# Reshaping a minibinder against molybdenum cofactor biosynthesis protein B

Our starting design was a 76-residue minibinder that rested two helices against molybdenum cofactor biosynthesis protein B from Planctomycetota.

Target: MNQPNSDTQCGCPDVDPAQGIRVAVITLSDTRGKAEDRSGDRIVSLLEEAGHSVAKRMILKDDSEPLAKLLRDLAEDDALDAVITTGGTGIAPRDMAVDVIESVLDVTLPGFGEHFRAISIAEIGPKAMLSRATAGRMKSKVIFALPGSTGAVTTGMSQCVLPILRHAVSLASR

Starting binder: GRKRRQIRQAFRRFVRNVAKDLGEAVEDIADFIRDNPGASGLEIADVIEDEVDDFRWLVRYHLRLFRRAVRRILAQ

Co-folded model of the target and the binder:
Amino acid sequence: MNQPNSDTQCGCPDVDPAQGIRVAVITLSDTRGKAEDRSGDRIVSLLEEAGHSVAKRMILKDDSEPLAKLLRDLAEDDALDAVITTGGTGIAPRDMAVDVIESVLDVTLPGFGEHFRAISIAEIGPKAMLSRATAGRMKSKVIFALPGSTGAVTTGMSQCVLPILRHAVSLASR
Amino acid sequence: GRKRRQIRQAFRRFVRNVAKDLGEAVEDIADFIRDNPGASGLEIADVIEDEVDDFRWLVRYHLRLFRRAVRRILAQ
């Protein structure tokens, strides 16, 4: 028996509220083939505890062209709602992740980095300003770029990403 | 009673998590020294400071989780 389409008008998010967000987790590290990706493991654990899923997990060298290509491919992947990167957010010569990520964003969320740095300053002092953590929308997906340390990803995930993840994905997918 | 046992269990998780994160910080310092044999004492001190700050961050996170668990247990 066919059901009428009773919810076409409700203004509900495109994402089913009962279903988790499907996330790609990318660790940017020059140490190849690491069996110990503590920060990536922490991100995965926190996502799963919050009811989300990790659709893809990758470790990539902190190089600009492979990251840019990967992000463009992920933007077209209908099995994903969001991307989270860890690493490459500092000011060292090898830290290119933020520049690459921001080059592919349609819209940057300056408030994400502001909030992350404000929380970080309260914990570790002014050196937190050396982190260029950022976020934004790329096509219908949301990207979050976090520092590489376990403390930074734990705080970044629990206090910055997870509180807004469902809503940000809903807005990005309109 | 049951609440006291549950709180003790939550505290053991807190201790376990803190101990794990401390071990990881020590390993990261050791890895830096191994991978950078030319590093100065001042460079090593900077790495230690960064690892200490990261560890303090994690301890505060685990403490927040412990407090939340205790509040849940006491509200039962």

The binder's first helix presented D21 to target R42, and E24, E27 and D28 to target R38. On its second helix, D50 and D53 paired with target K127, and R60 with target E123. Binder D54 hydrogen-bonded to target S149 and the G151 backbone, while binder W57, L58 and Y61 supplied packing nearby.

All structures and binding outcomes here were computed, and none was checked by experiment. Each variant was compared with its parent, the best design up to that point.

## W57→L

W57→L was predicted to improve binding. The tryptophan had touched target S120, E123, I124, G151, A152 and T155, hydrogen-bonding to the last. Leucine kept only E123, I124 and G151, while binder R64 gained packing against target Q159. Perhaps a less bulky side chain let the helix settle better. This variant became the parent.

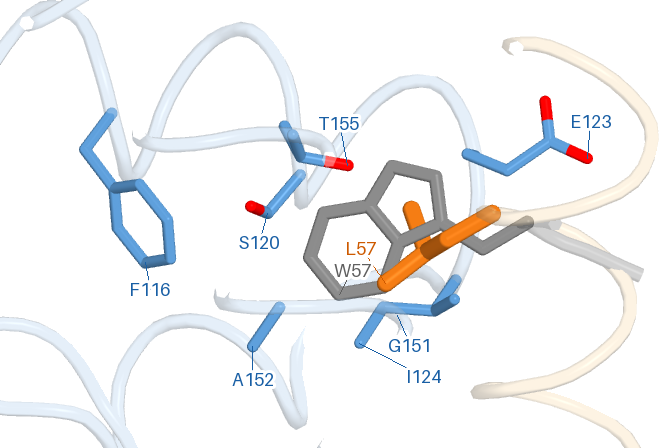
W57→L near target E123, I124 and G151, with the old side chain gray, the new one orange and target residues blue. Each close-up shows one of several predicted models, with close polar atoms joined by dashes; a bond that most other predictions lack is treated as absent in the text.

## E24→Y

With E24→Y, predicted affinity was essentially unchanged. In this parent the glutamate lay against target R38 without a salt bridge, and tyrosine did the same, suggesting that the contact did not need an acid. We kept the parent.

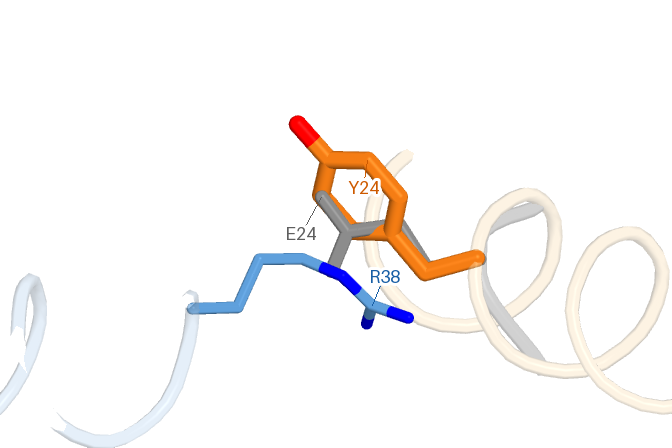
E24→Y beside target R38.

## D54→Q/R56→Y

D54→Q/R56→Y was predicted to impair binding severely. Binder D54 had hydrogen-bonded to target S149 and the backbone of G151 and A152, whereas R56 only grazed target E123. The variant could not be placed reliably, so its contacts were unknown. Losing the aspartate seemed the likelier cause, though the pair could not establish that. It was dropped.

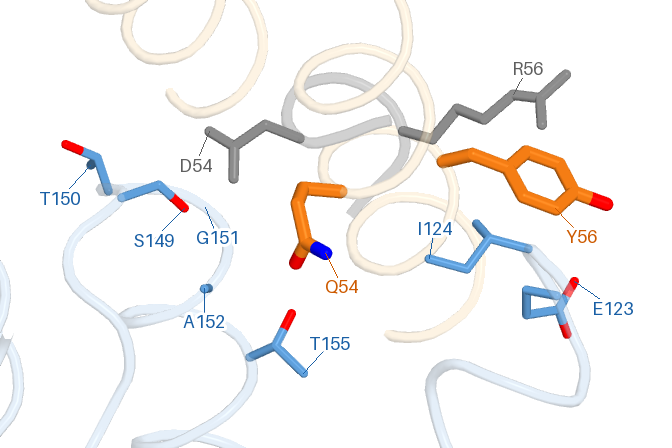
D54→Q/R56→Y near target E123, S149, G151 and A152.

## D53→P/D54→S

Predicted affinity was also far lower for D53→P/D54→S, which was discarded. Binder D53 had touched target I124 and paired with K127, next to the hydrogen bonds made by binder D54. No trustworthy bound arrangement emerged. Proline tends to disrupt helices, and serine lacks aspartate's charge and reach, so either could have contributed.

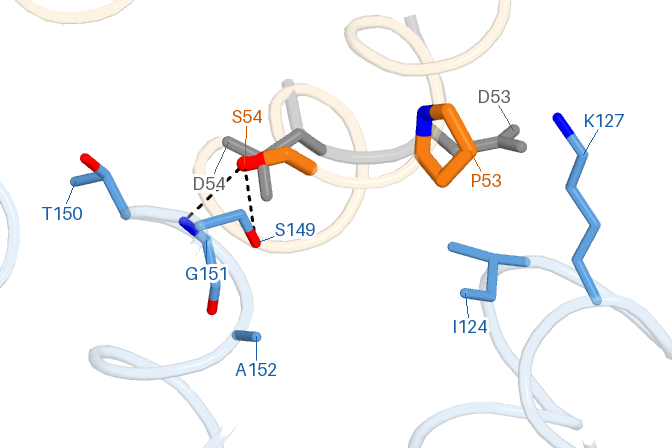
D53→P/D54→S near target I124, K127, S149 and G151.

## E24→D/E49→I

E24→D/E49→I left predicted binding about level. Binder D24 added a salt bridge to its packing on target R38, and binder D53 gained packing on target K127. Binder position 49 merely brushed that lysine, whether glutamate or isoleucine. The extra contacts brought no evident benefit, and the parent stayed.

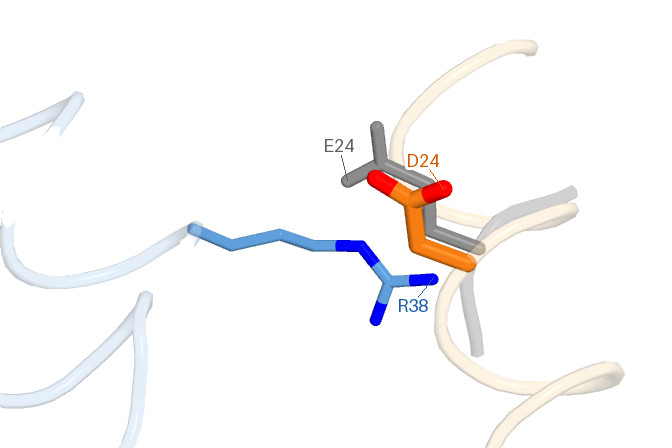
E24→D beside target R38.

## D53→T/R64→K

For D53→T/R64→K, predicted affinity was much lower. Threonine still touched target I124 but lost the salt bridge to K127, and lysine failed to hold the arginine's contact with target Q159. Binder R60 also lost its bridge to target E123. These losses plausibly added up, and we carried neither substitution forward.

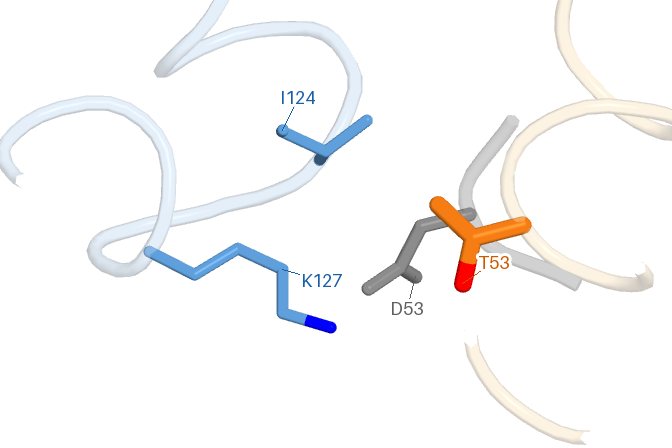
D53→T beside target I124 and K127.

## E49→S/L57→M

E49→S/L57→M made little difference to predicted binding. Methionine preserved leucine's packing on target E123, I124 and G151 and also reached A152, while binder R64 paired with target E123. Serine at binder position 49 remained marginal to target K127. The site apparently accepted either aliphatic side chain at 57, and the parent was retained.

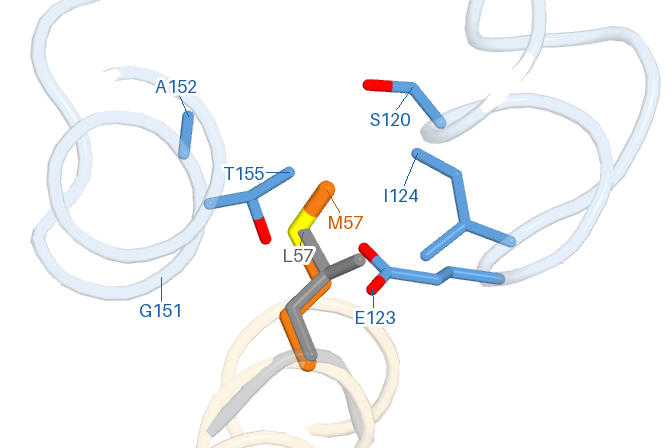
L57→M among target E123, I124, G151 and A152.

## L57→R/H62→Y

L57→R/H62→Y was predicted to improve binding. Arginine kept leucine's packing, extended it to target A152, hydrogen-bonded to S120 and formed a salt bridge with E123. Its long stem and charged tip seemed suited to this partly nonpolar, partly acidic patch. Tyrosine hydrogen-bonded to target R42, where histidine had made no lasting contact.

Elsewhere, binder E24 paired with target R38 and binder D53 packed against target K127, while binder R60 lost its packing on target E123. The two substitutions' contributions could not be separated, and both entered the new parent.

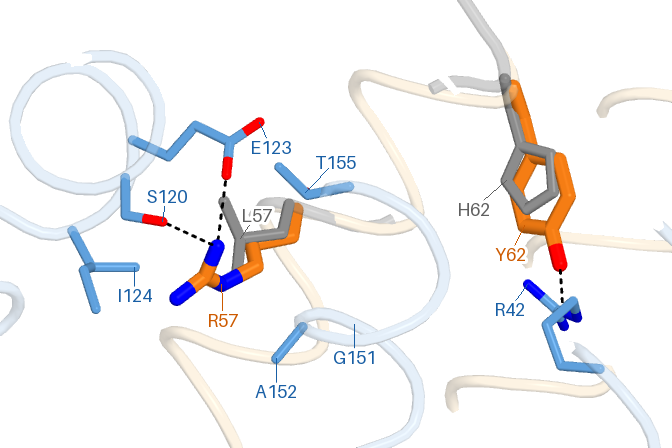
L57→R/H62→Y with target R42, S120, E123 and I124.

## L58→M/Y61→L

Predicted affinity fell sharply with L58→M/Y61→L. Binder L58 had covered target T150, G151 and T154, and binder Y61 had lain against target T154 and S158. The variant had no dependable docked position and was set aside. These small target residues may favor the original shapes, with hydrophobicity alone being insufficient.

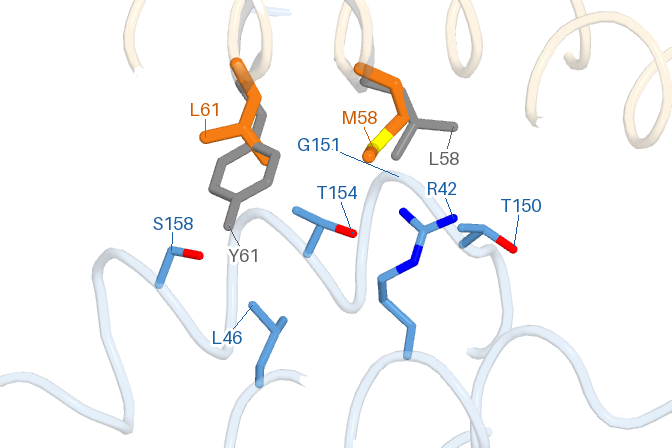
L58→M/Y61→L near target T150, G151, T154 and S158.

## R57→Q/L58→F

R57→Q/L58→F was predicted to impair binding greatly, and the parent stood. Again, the bound geometry was too uncertain to read. Glutamine could not reproduce arginine's salt bridge to target E123, and phenylalanine may have been too bulky for leucine's place over target G151. Since uncharged residues had worked at 57, charge loss alone seemed an incomplete explanation.

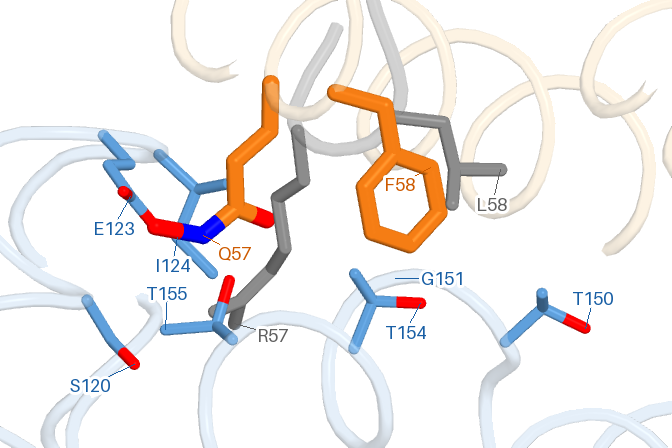
R57→Q/L58→F near target E123, T150, G151 and T154.

## D54→A

D54→A gave a far lower predicted affinity. Alanine scarcely reached target S149 and G151, and the hydrogen bonds to S149 and the G151 and A152 backbone vanished. Binder D53 lost packing on target K127, although binder R60 regained it on target E123.

This single substitution isolated the aspartate's importance. A carboxylate can accept hydrogen bonds from exposed backbone amides near the start of a helix, which was probably its role here. D54 stayed.

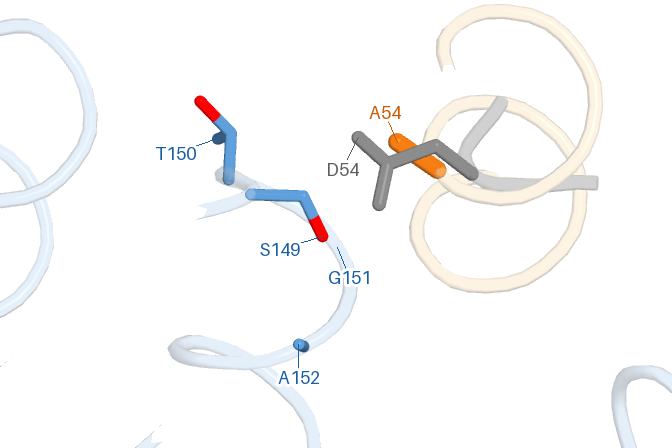
D54→A beside target S149, T150, G151 and A152.

## E24→S

Predicted affinity held roughly steady with E24→S. Serine still touched target R38 but gave up the salt bridge, which therefore looked dispensable, perhaps because binder D28 also paired with that arginine. The parent was unchanged.

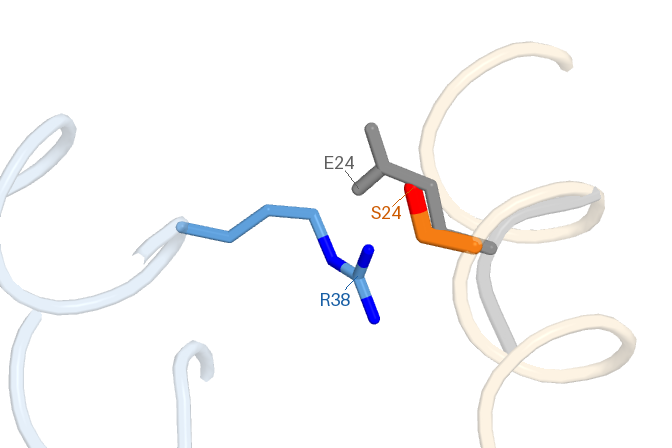
E24→S beside target R38.

## D28→E/D53→V

D28→E/D53→V was predicted to impair binding. Binder E28 preserved the bridge to target R38. Valine still touched target I124 but lost both packing and charge pairing with K127. New contacts, from binder E49 to target K127 and binder R60 to target E123, evidently did not compensate. Position 53 was the likelier source of the decline, though it was not tested alone. We dropped the pair.

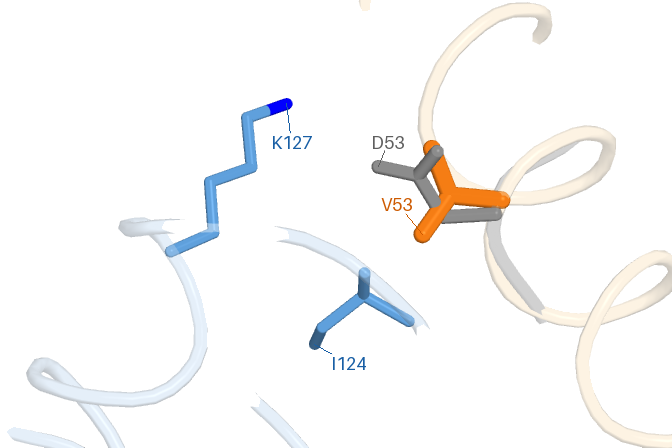
D53→V beside target I124 and K127.

## D54→E/R56→N

With D54→E/R56→N, predicted affinity was far lower. Glutamate packed on target S149 and still hydrogen-bonded to it and the A152 backbone, but lost the bond to G151. Asparagine gave up the arginine's faint contact with target E123. The acid's length probably mattered as well as its charge, although the second substitution left some doubt. Neither was kept.

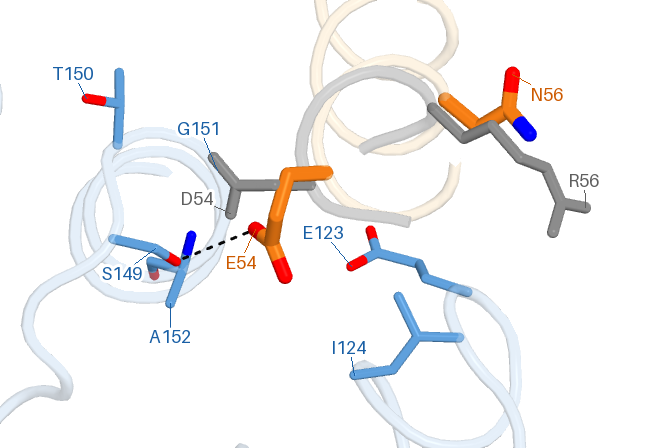
D54→E/R56→N near target E123, S149, G151 and A152.

## E24→Y/L65→R

E24→Y/L65→R was predicted to improve binding. Tyrosine kept the packing on target R38 without the salt bridge. Binder L65 had made no persistent contact, but arginine there reached target E49 and paired with it. Because E24→Y alone had been neutral in an earlier parent, R65 was the likelier contributor. Both were carried forward.

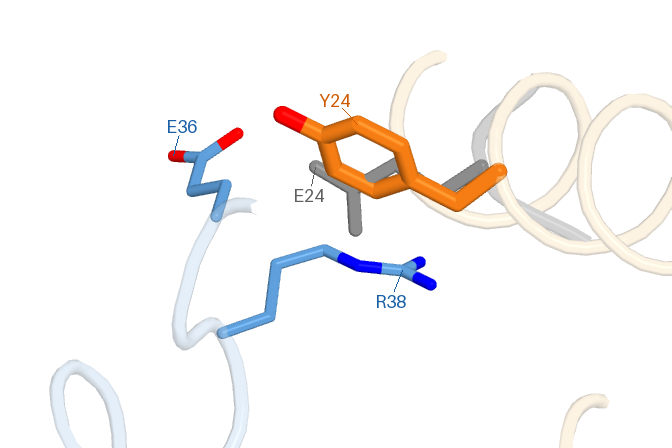
E24→Y near target E36 and R38.

## The resulting design

That last variant was the best overall, carrying E24→Y/W57→R/H62→Y/L65→R relative to the start. Its predicted binding was far better, and its interface was modelled with confidence.

Final binder: GRKRRQIRQAFRRFVRNVAKDLGYAVEDIADFIRDNPGASGLEIADVIEDEVDDFRRLVRYYLRRFRRAVRRILAQ

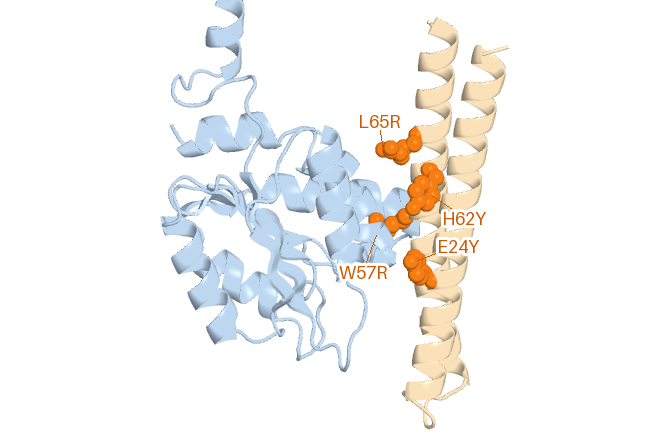
The final complex, with the target pale blue, the binder pale orange and side chains that differ from the start as orange spheres.

## What this target wants

The predictions favored a core on the binder's second helix: aspartate at 54 for target S149 and the G151 and A152 backbone, aspartate at 53 for target K127, and leucine at 58 and tyrosine at 61 for the surface around target T154. Binder position 57 accepted leucine or methionine, and the best design used arginine, reaching target S120 and E123.

Around that core, the favored design paired binder D21 and Y62 with target R42, binder D28 with target R38, binder D50 with target K127, and binder R65 with target E49. Binder positions 24 and 49 tolerated varied side chains.

Above all, the predictions argued against replacing binder D54. They also disfavored removing the charge at 53 or reshaping 58 and 61, although that evidence came only from paired substitutions.